# Designing a minibinder against a C_GCAxxG_C_C family protein

The target is a C_GCAxxG_C_C family protein from Suipraeoptans intestinalis, possibly one domain of it. Its mostly helical site combines hydrophobic side chains with several acidic ones. The 92-residue binder meets it through helices 1 and 3.

Target: MHTQTPPDLSTIVELFQHGVGCAQIVTGEFSEETGLSRQQLRKLGGAFDGGMGRGESCGAVIGALAVLGLVYGHSDVDEGKQKALLMEKSRKFQEKFCETYSSCLCRQILGYDLSKDEEAAIIFEKGLLFQLCPRVVSDSIAILKEILEEP

Starting binder: DGDGDKEEKFARDAKIIRRVLRRFKEEIEKNPRLKEKGKRKMDEMLEALDRLLSGDFDSREAKRFLREFKQVMWAISALVFLDLLRERRERR

In silico complex, binder last:
């Protein structure tokens, strides 16, 4: 069994610098659990990223939900039990995430709305993106690992 | 007039944006790795902002400037943050 810890904050920031978004980083850490390569997971996660510095919220949450879909989801032929399990796991993830961050919305986590130009300037001035987003990614990975280890 | 409102809003936002650009220019000047290219980009952004405020207001150019501002600040903020992390590790 391959055990993984979340990447450290500097690694996450270096990934951001090279264009790897929040959702891509989260999905890419779950190759063993999903049976997909990191490359495949990063490609999948890229569709959910709002792009670094472009005001998208919840990329880390969306990435985590995508991993849950790959692990617990059904492929159209299964009954409602698999769908119900997926939705239960999704709810648990979001509940645990909101215990720390009070919201799954980026603008509420940051306290400012990155899509508003004057608030984006304040976000950059205060360093909020890099003080918060790498930790949000790291915490999302940790929460997801806890959920995937549950029966 | 819709354009008058947009111009007034941009002028208000420009005060904050100019402050942020000047602050990051100071941070860049302290960092030999970033000094030349980063300083030139900050100067270019400050000059572009001054042109937008001093001439006939062009909302398309203002939107383009704001998009570029966000992209530049994202890139520079990441580099500054990584450098701060590197400094803390080297001092330990």

However plausible, all structures and binding effects here are predictions, not measurements. Below, "position" refers to the binder, while names such as F130 belong to the target.

## Round 1: K to I at position 9, S to E at position 77

Problem: What does removing a positive charge and adding a negative one do?

Solution: Predicted binding is weaker. Position 9 loses its salt bridge to E118, which may outweigh the glutamate's added contact with F124. The starting design remains the current lead.

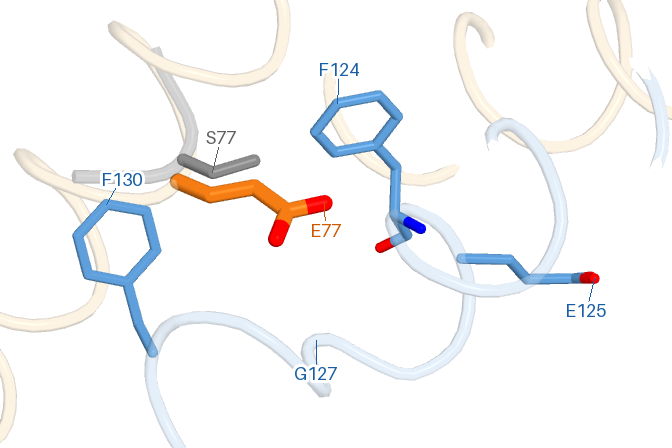
S to E at position 77 near F124 and F130, with the old side chain gray, the new orange and target residues blue. Each close-up shows one of several predicted models, with close polar atoms joined by dashes; the discussion ignores those that don't recur across predictions.

## Round 2: L to R at positions 66 and 79

Problem: Can helix 3 trade two leucines for arginines?

Solution: The pair is expected to reduce affinity sharply. The leucines lay against D117 and Q17, but the variant cannot be placed reliably, leaving the cause unclear.

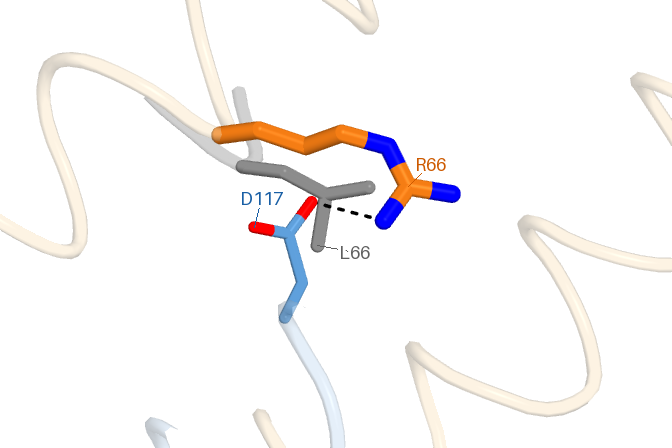
L to R at position 66, with D117.

## Round 3: R to K at position 23, F to M at position 81

Problem: What follows from a different base and a flexible hydrophobic chain?

Solution: Predicted affinity is higher, and both substitutions enter the current lead. Lysine hydrogen-bonds to the backbone of E125, a residue arginine simply rested against. Methionine keeps the contacts with V13 and F130. Either could supply the gain.

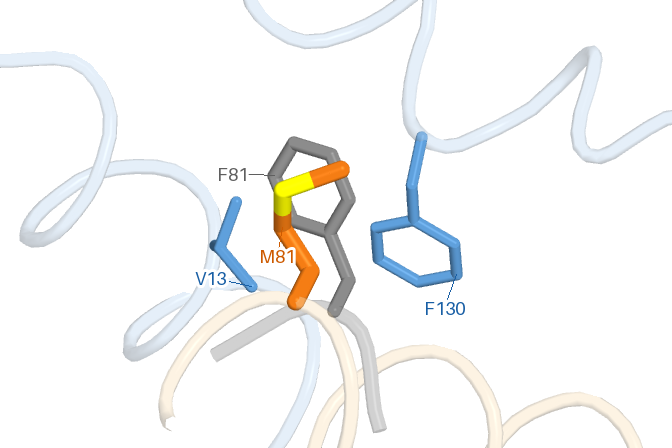
F to M at position 81, with V13 and F130.

## Round 4: I to V at position 16, V to Y at position 20

Problem: Can helix 1 shrink one side chain and enlarge another?

Solution: Predicted binding is much weaker, and the docking is uncertain. Tyrosine may be too large for valine's place against A121 and E125.

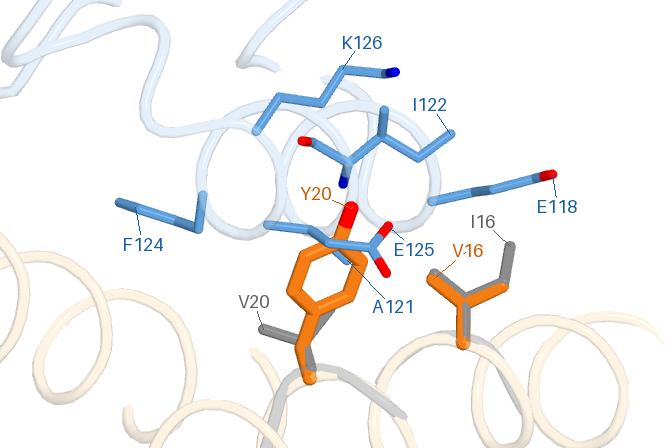
Substitutions at positions 16 and 20, overlaid on the earlier design's pose near E118, A121 and E125.

## Round 5: L to F at position 79, L to M at position 82

Problem: Do other hydrophobic shapes suit helix 3?

Solution: The predicted effect is negative. Position 79 still only grazes Q17. Methionine keeps V13 and E14 but loses S10, suggesting that branched leucine fits better.

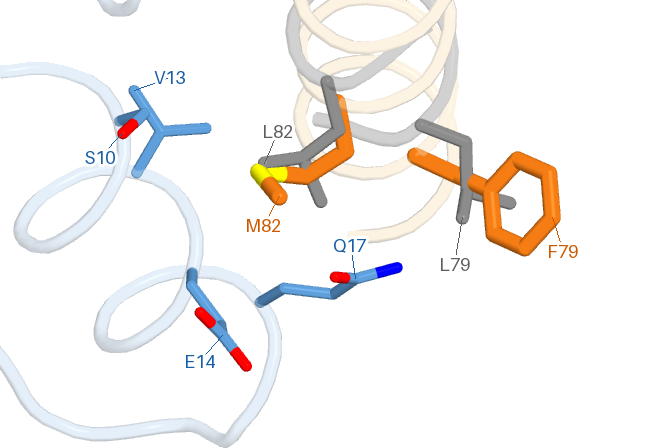
Substitutions at positions 79 and 82, with S10, V13, E14 and Q17.

## Round 6: D to T at position 13, K to R at position 70

Problem: How do a neutral side chain and a longer base fare?

Solution: This variant is expected to be a stronger binder and becomes the current lead. Threonine removes a likely repulsion from D117 and E118. Arginine gives up F124 but keeps the D117 salt bridge, and its guanidinium group can donate the new hydrogen bonds to the backbone of L114 and S115.

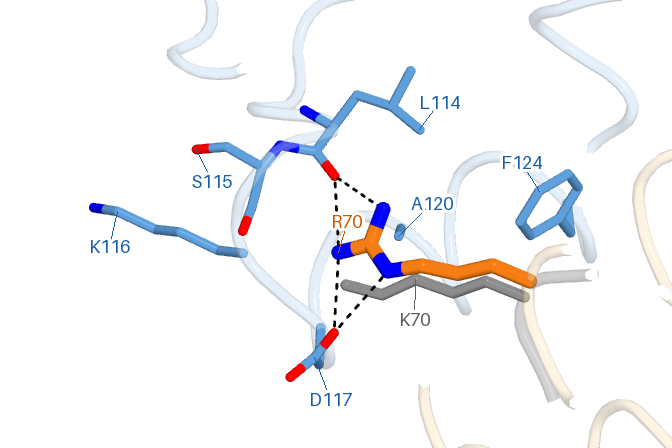
K to R at position 70, with L114, S115, D117 and F124.

## Round 7: A to I at position 78, L to H at position 82

Problem: Does helix 3 accept extra bulk and a polar ring?

Solution: Predicted affinity is far lower. Isoleucine trades F130 for F16, histidine loses S10 and E14, and position 74 loses its hydrogen bond to F16. Crowding may shift the helix.

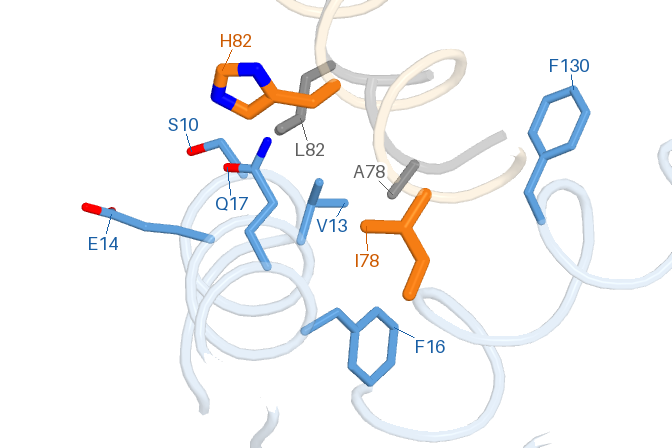
Substitutions at positions 78 and 82, with S10, E14, F16 and F130.

## Round 8: T to S at position 13, I to L at 16, M to A at 81, L to K at 82

Problem: What happens when two side chains shrink, one rebranches and one gains charge?

Solution: Predicted binding is weaker. Serine only brushes D117 and E118, alanine loses V13 and Q131, and lysine exchanges leucine's packing for a hydrogen bond to Q17. Reduced packing is a plausible cause.

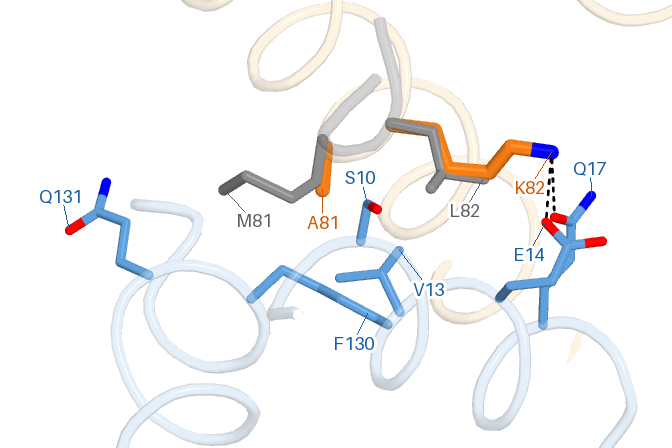
Substitutions at positions 81 and 82, with V13, Q17, F130 and Q131.

## Round 9: F to T at position 24, S to R at position 77

Problem: Can bulk move from helix 1 to helix 3?

Solution: Predicted affinity is essentially unchanged, so the current lead stays. Position 24 leaves F124 while positions 70 and 77 reach it, perhaps compensating.

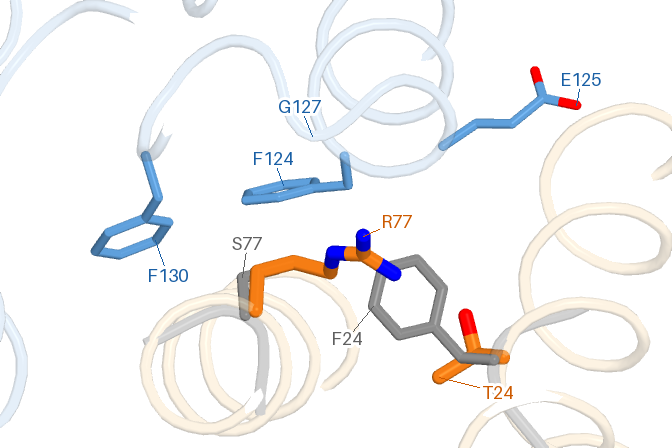
Substitutions at positions 24 and 77, with F124 and F130.

## Round 10: I to V at position 16, S to L at 59, W to Y at 74, A to D at 75

Problem: How does a smaller aromatic fare alongside three other substitutions?

Solution: The set is expected to enhance affinity, and all four join the current lead. Tyrosine keeps the hydrogen bond to the F16 backbone and the packing with F16, L129 and F130, while adding M52 and F124. Valine adds A121; positions 59 and 75 make no lasting contact. Fuller hydrophobic packing may explain the gain, though no substitution is isolated.

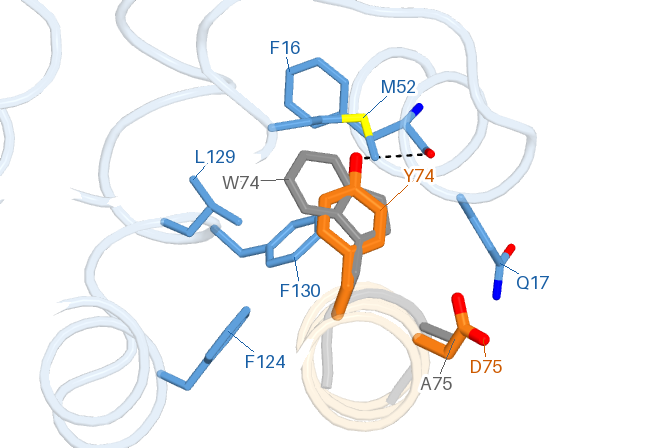
Substitutions at positions 74 and 75, with F16, M52, F124, L129 and F130.

## Round 11: V to I at position 20, L to F at position 66

Problem: Is there room for larger hydrophobic side chains?

Solution: The predicted effect is negative. Both keep their partners, but position 23 loses its hydrogen bond and position 24 leaves F124. Added bulk may displace helix 1.

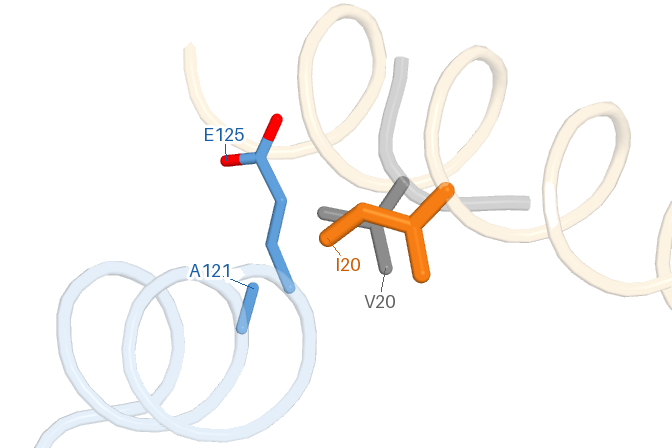
V to I at position 20, with A121 and E125.

## Round 12: F to Y at position 24, L to Q at 66, Y to W at 74, L to K at 85

Problem: What does restoring tryptophan with three more polar side chains do?

Solution: Predicted binding is much weaker. Tryptophan loses M52, F124 and the F16 hydrogen bond, and lysine loses L9. New hydrogen bonds from position 24 to the F124 backbone and position 66 to D117 apparently cannot compensate.

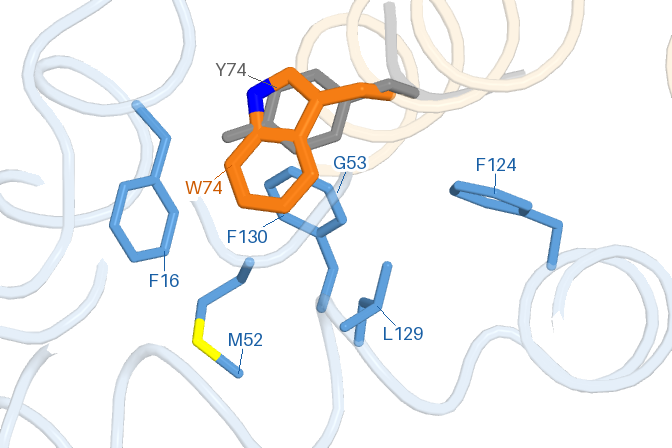
Y to W at position 74, with F16, M52 and F124.

## Round 13: L to P at position 66, F to L at 69, Y to L at 74, A to L at 78

Problem: Can helix 3 take a proline and three leucines?

Solution: Predicted affinity is far lower, with no trustworthy model of the complex. Proline may distort the helix, and the rings that met A121 and the F16 patch are gone.

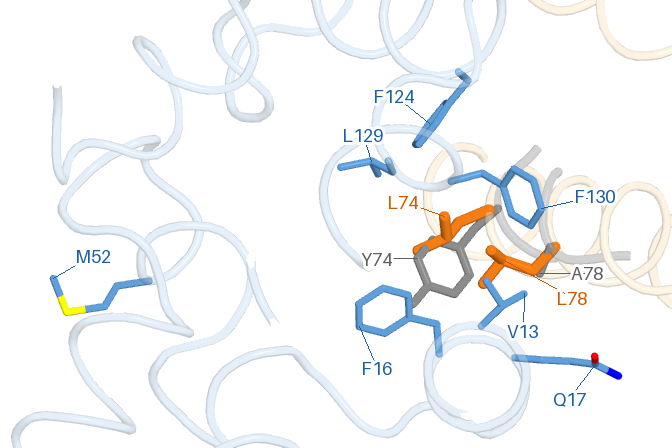
Substitutions at positions 74 and 78, with F16, Q17 and F130.

## Round 14: T to D at position 13, R to K at 70, A to G at 78, L to F at 82

Problem: What if round 6 is reversed and two further positions change?

Solution: The result is expected to be a much weaker binder. Aspartate again faces D117 and E118, and lysine loses the bonds to L114 and S115. Glycine makes only faint contact, phenylalanine loses V13, and position 74's hydrogen bond disappears. All may contribute.

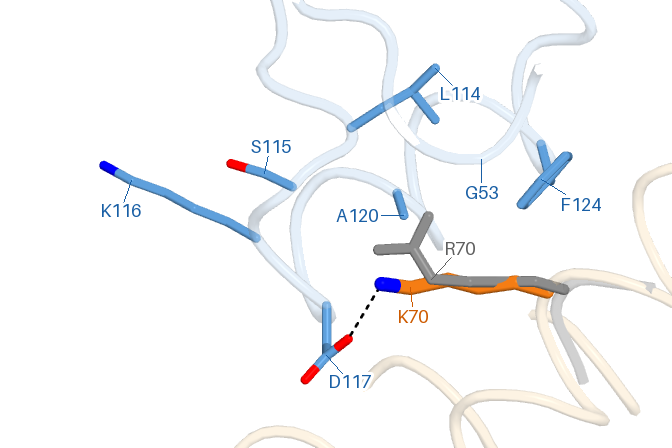
R to K at position 70, with L114, S115 and D117.

## Round 15: R to I at position 70, S to Y at position 77

Problem: Can helix 3 exchange a charge for a branched chain and gain a ring?

Solution: The predicted effect is strongly negative. Isoleucine touches F124 but cannot form arginine's salt bridge or hydrogen bonds. These losses, with that of position 74's hydrogen bond, probably outweigh the new tyrosine's bond to the G127 backbone.

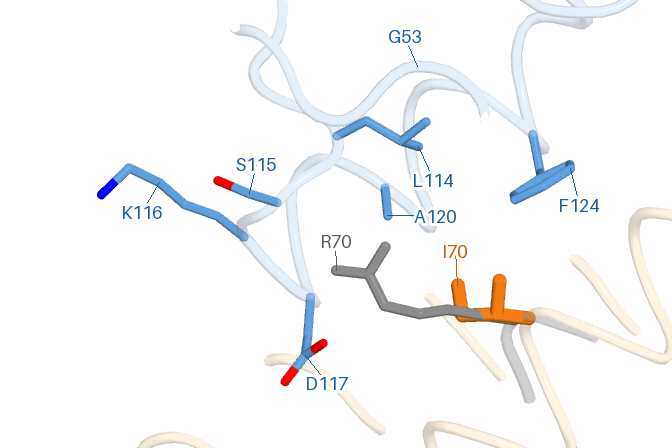
R to I at position 70, with L114, S115, D117 and F124.

## Round 16: T to N at position 13, L to K at 66, Y to A at 74, M to E at 81

Problem: How does a more polar surface with one less ring fare?

Solution: These substitutions are expected to reduce affinity greatly. Alanine keeps only F130, probably leaving the hydrophobic patch underfilled. Asparagine loses D117 and glutamate loses V13, while lysine gains a D117 salt bridge.

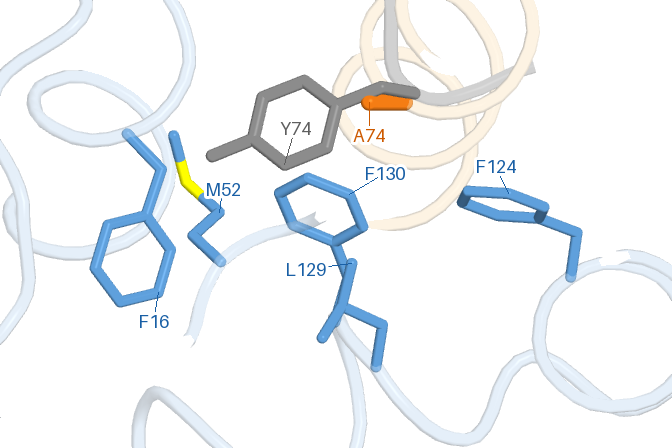
Y to A at position 74, with F16, M52, F124, L129 and F130.

## Round 17: I to L at position 17, L to F at 66, F to M at 69, L to A at 85

Problem: What does reshaping four hydrophobic side chains do?

Solution: Predicted affinity is lower. Methionine adds D117, but alanine loses L9 and S10. Positions 19 and 23 also lose their bonds to E125, suggesting that helix 1 shifts.

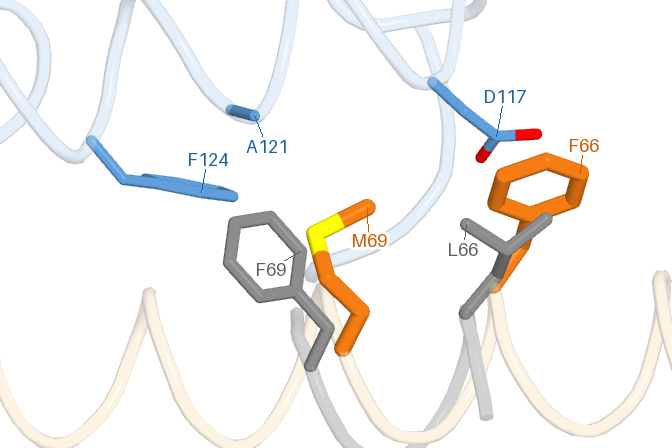
Substitutions at positions 66 and 69, with D117, A121 and F124.

## Round 18: V to R at position 16, S to M at 77, L to Y at 79, L to I at 85

Problem: How do three larger side chains and a rebranched one fare?

Solution: Predicted binding is far weaker. Arginine leaves E118 and forms a salt bridge with E125, methionine adds F124 and G127, and isoleucine loses L9. These contacts do not explain so large a drop.

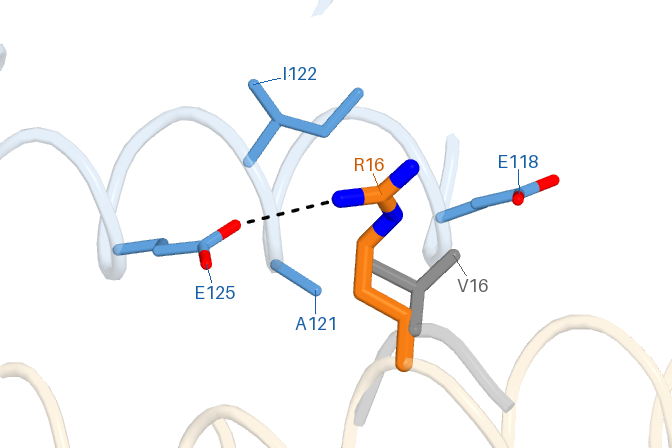
V to R at position 16, with E118, A121, I122 and E125.

## The final design

The best design comes from round 10 and also carries the substitutions of rounds 3 and 6. Its interface is modelled with confidence, and its predicted binding is much stronger than the starting binder's.

Final binder: DGDGDKEEKFARTAKVIRRVLRKFKEEIEKNPRLKEKGKRKMDEMLEALDRLLSGDFDLREAKRFLREFRQVMYDISALVMLDLLRERRERR

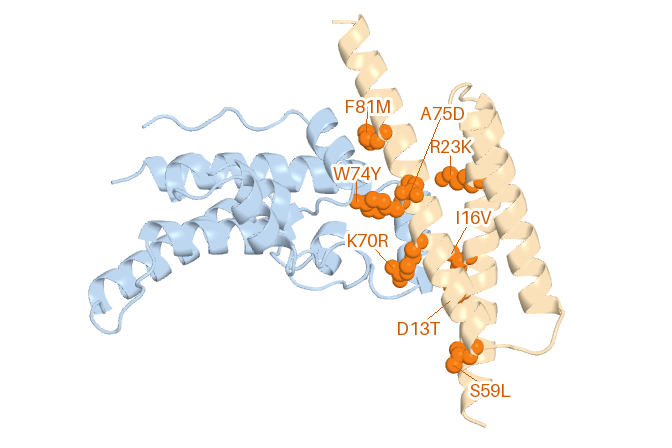
The final complex, with the target pale blue, the binder pale orange and side chains differing from the start as orange spheres.

## What this target wants

On helix 3, the predictions favor tyrosine at position 74 against F16, M52, F124, L129 and F130, with small alanine at 78. Methionine at 81 and leucines at 82 and 85 cover the stretch from L9 to E14. Arginine at 70 pairs with D117 and bonds to the neighboring backbone.

On helix 1, they favor neutral threonine at position 13, compact valines at 16 and 20 against A121, and basic side chains at 19 and 23 beside E125.

They disfavor acid facing D117 and E118, extra bulk at positions 20 and 78, and trading hydrophobic packing for scattered polar bonds. Because substitutions always come in groups, each single-position preference is an inference.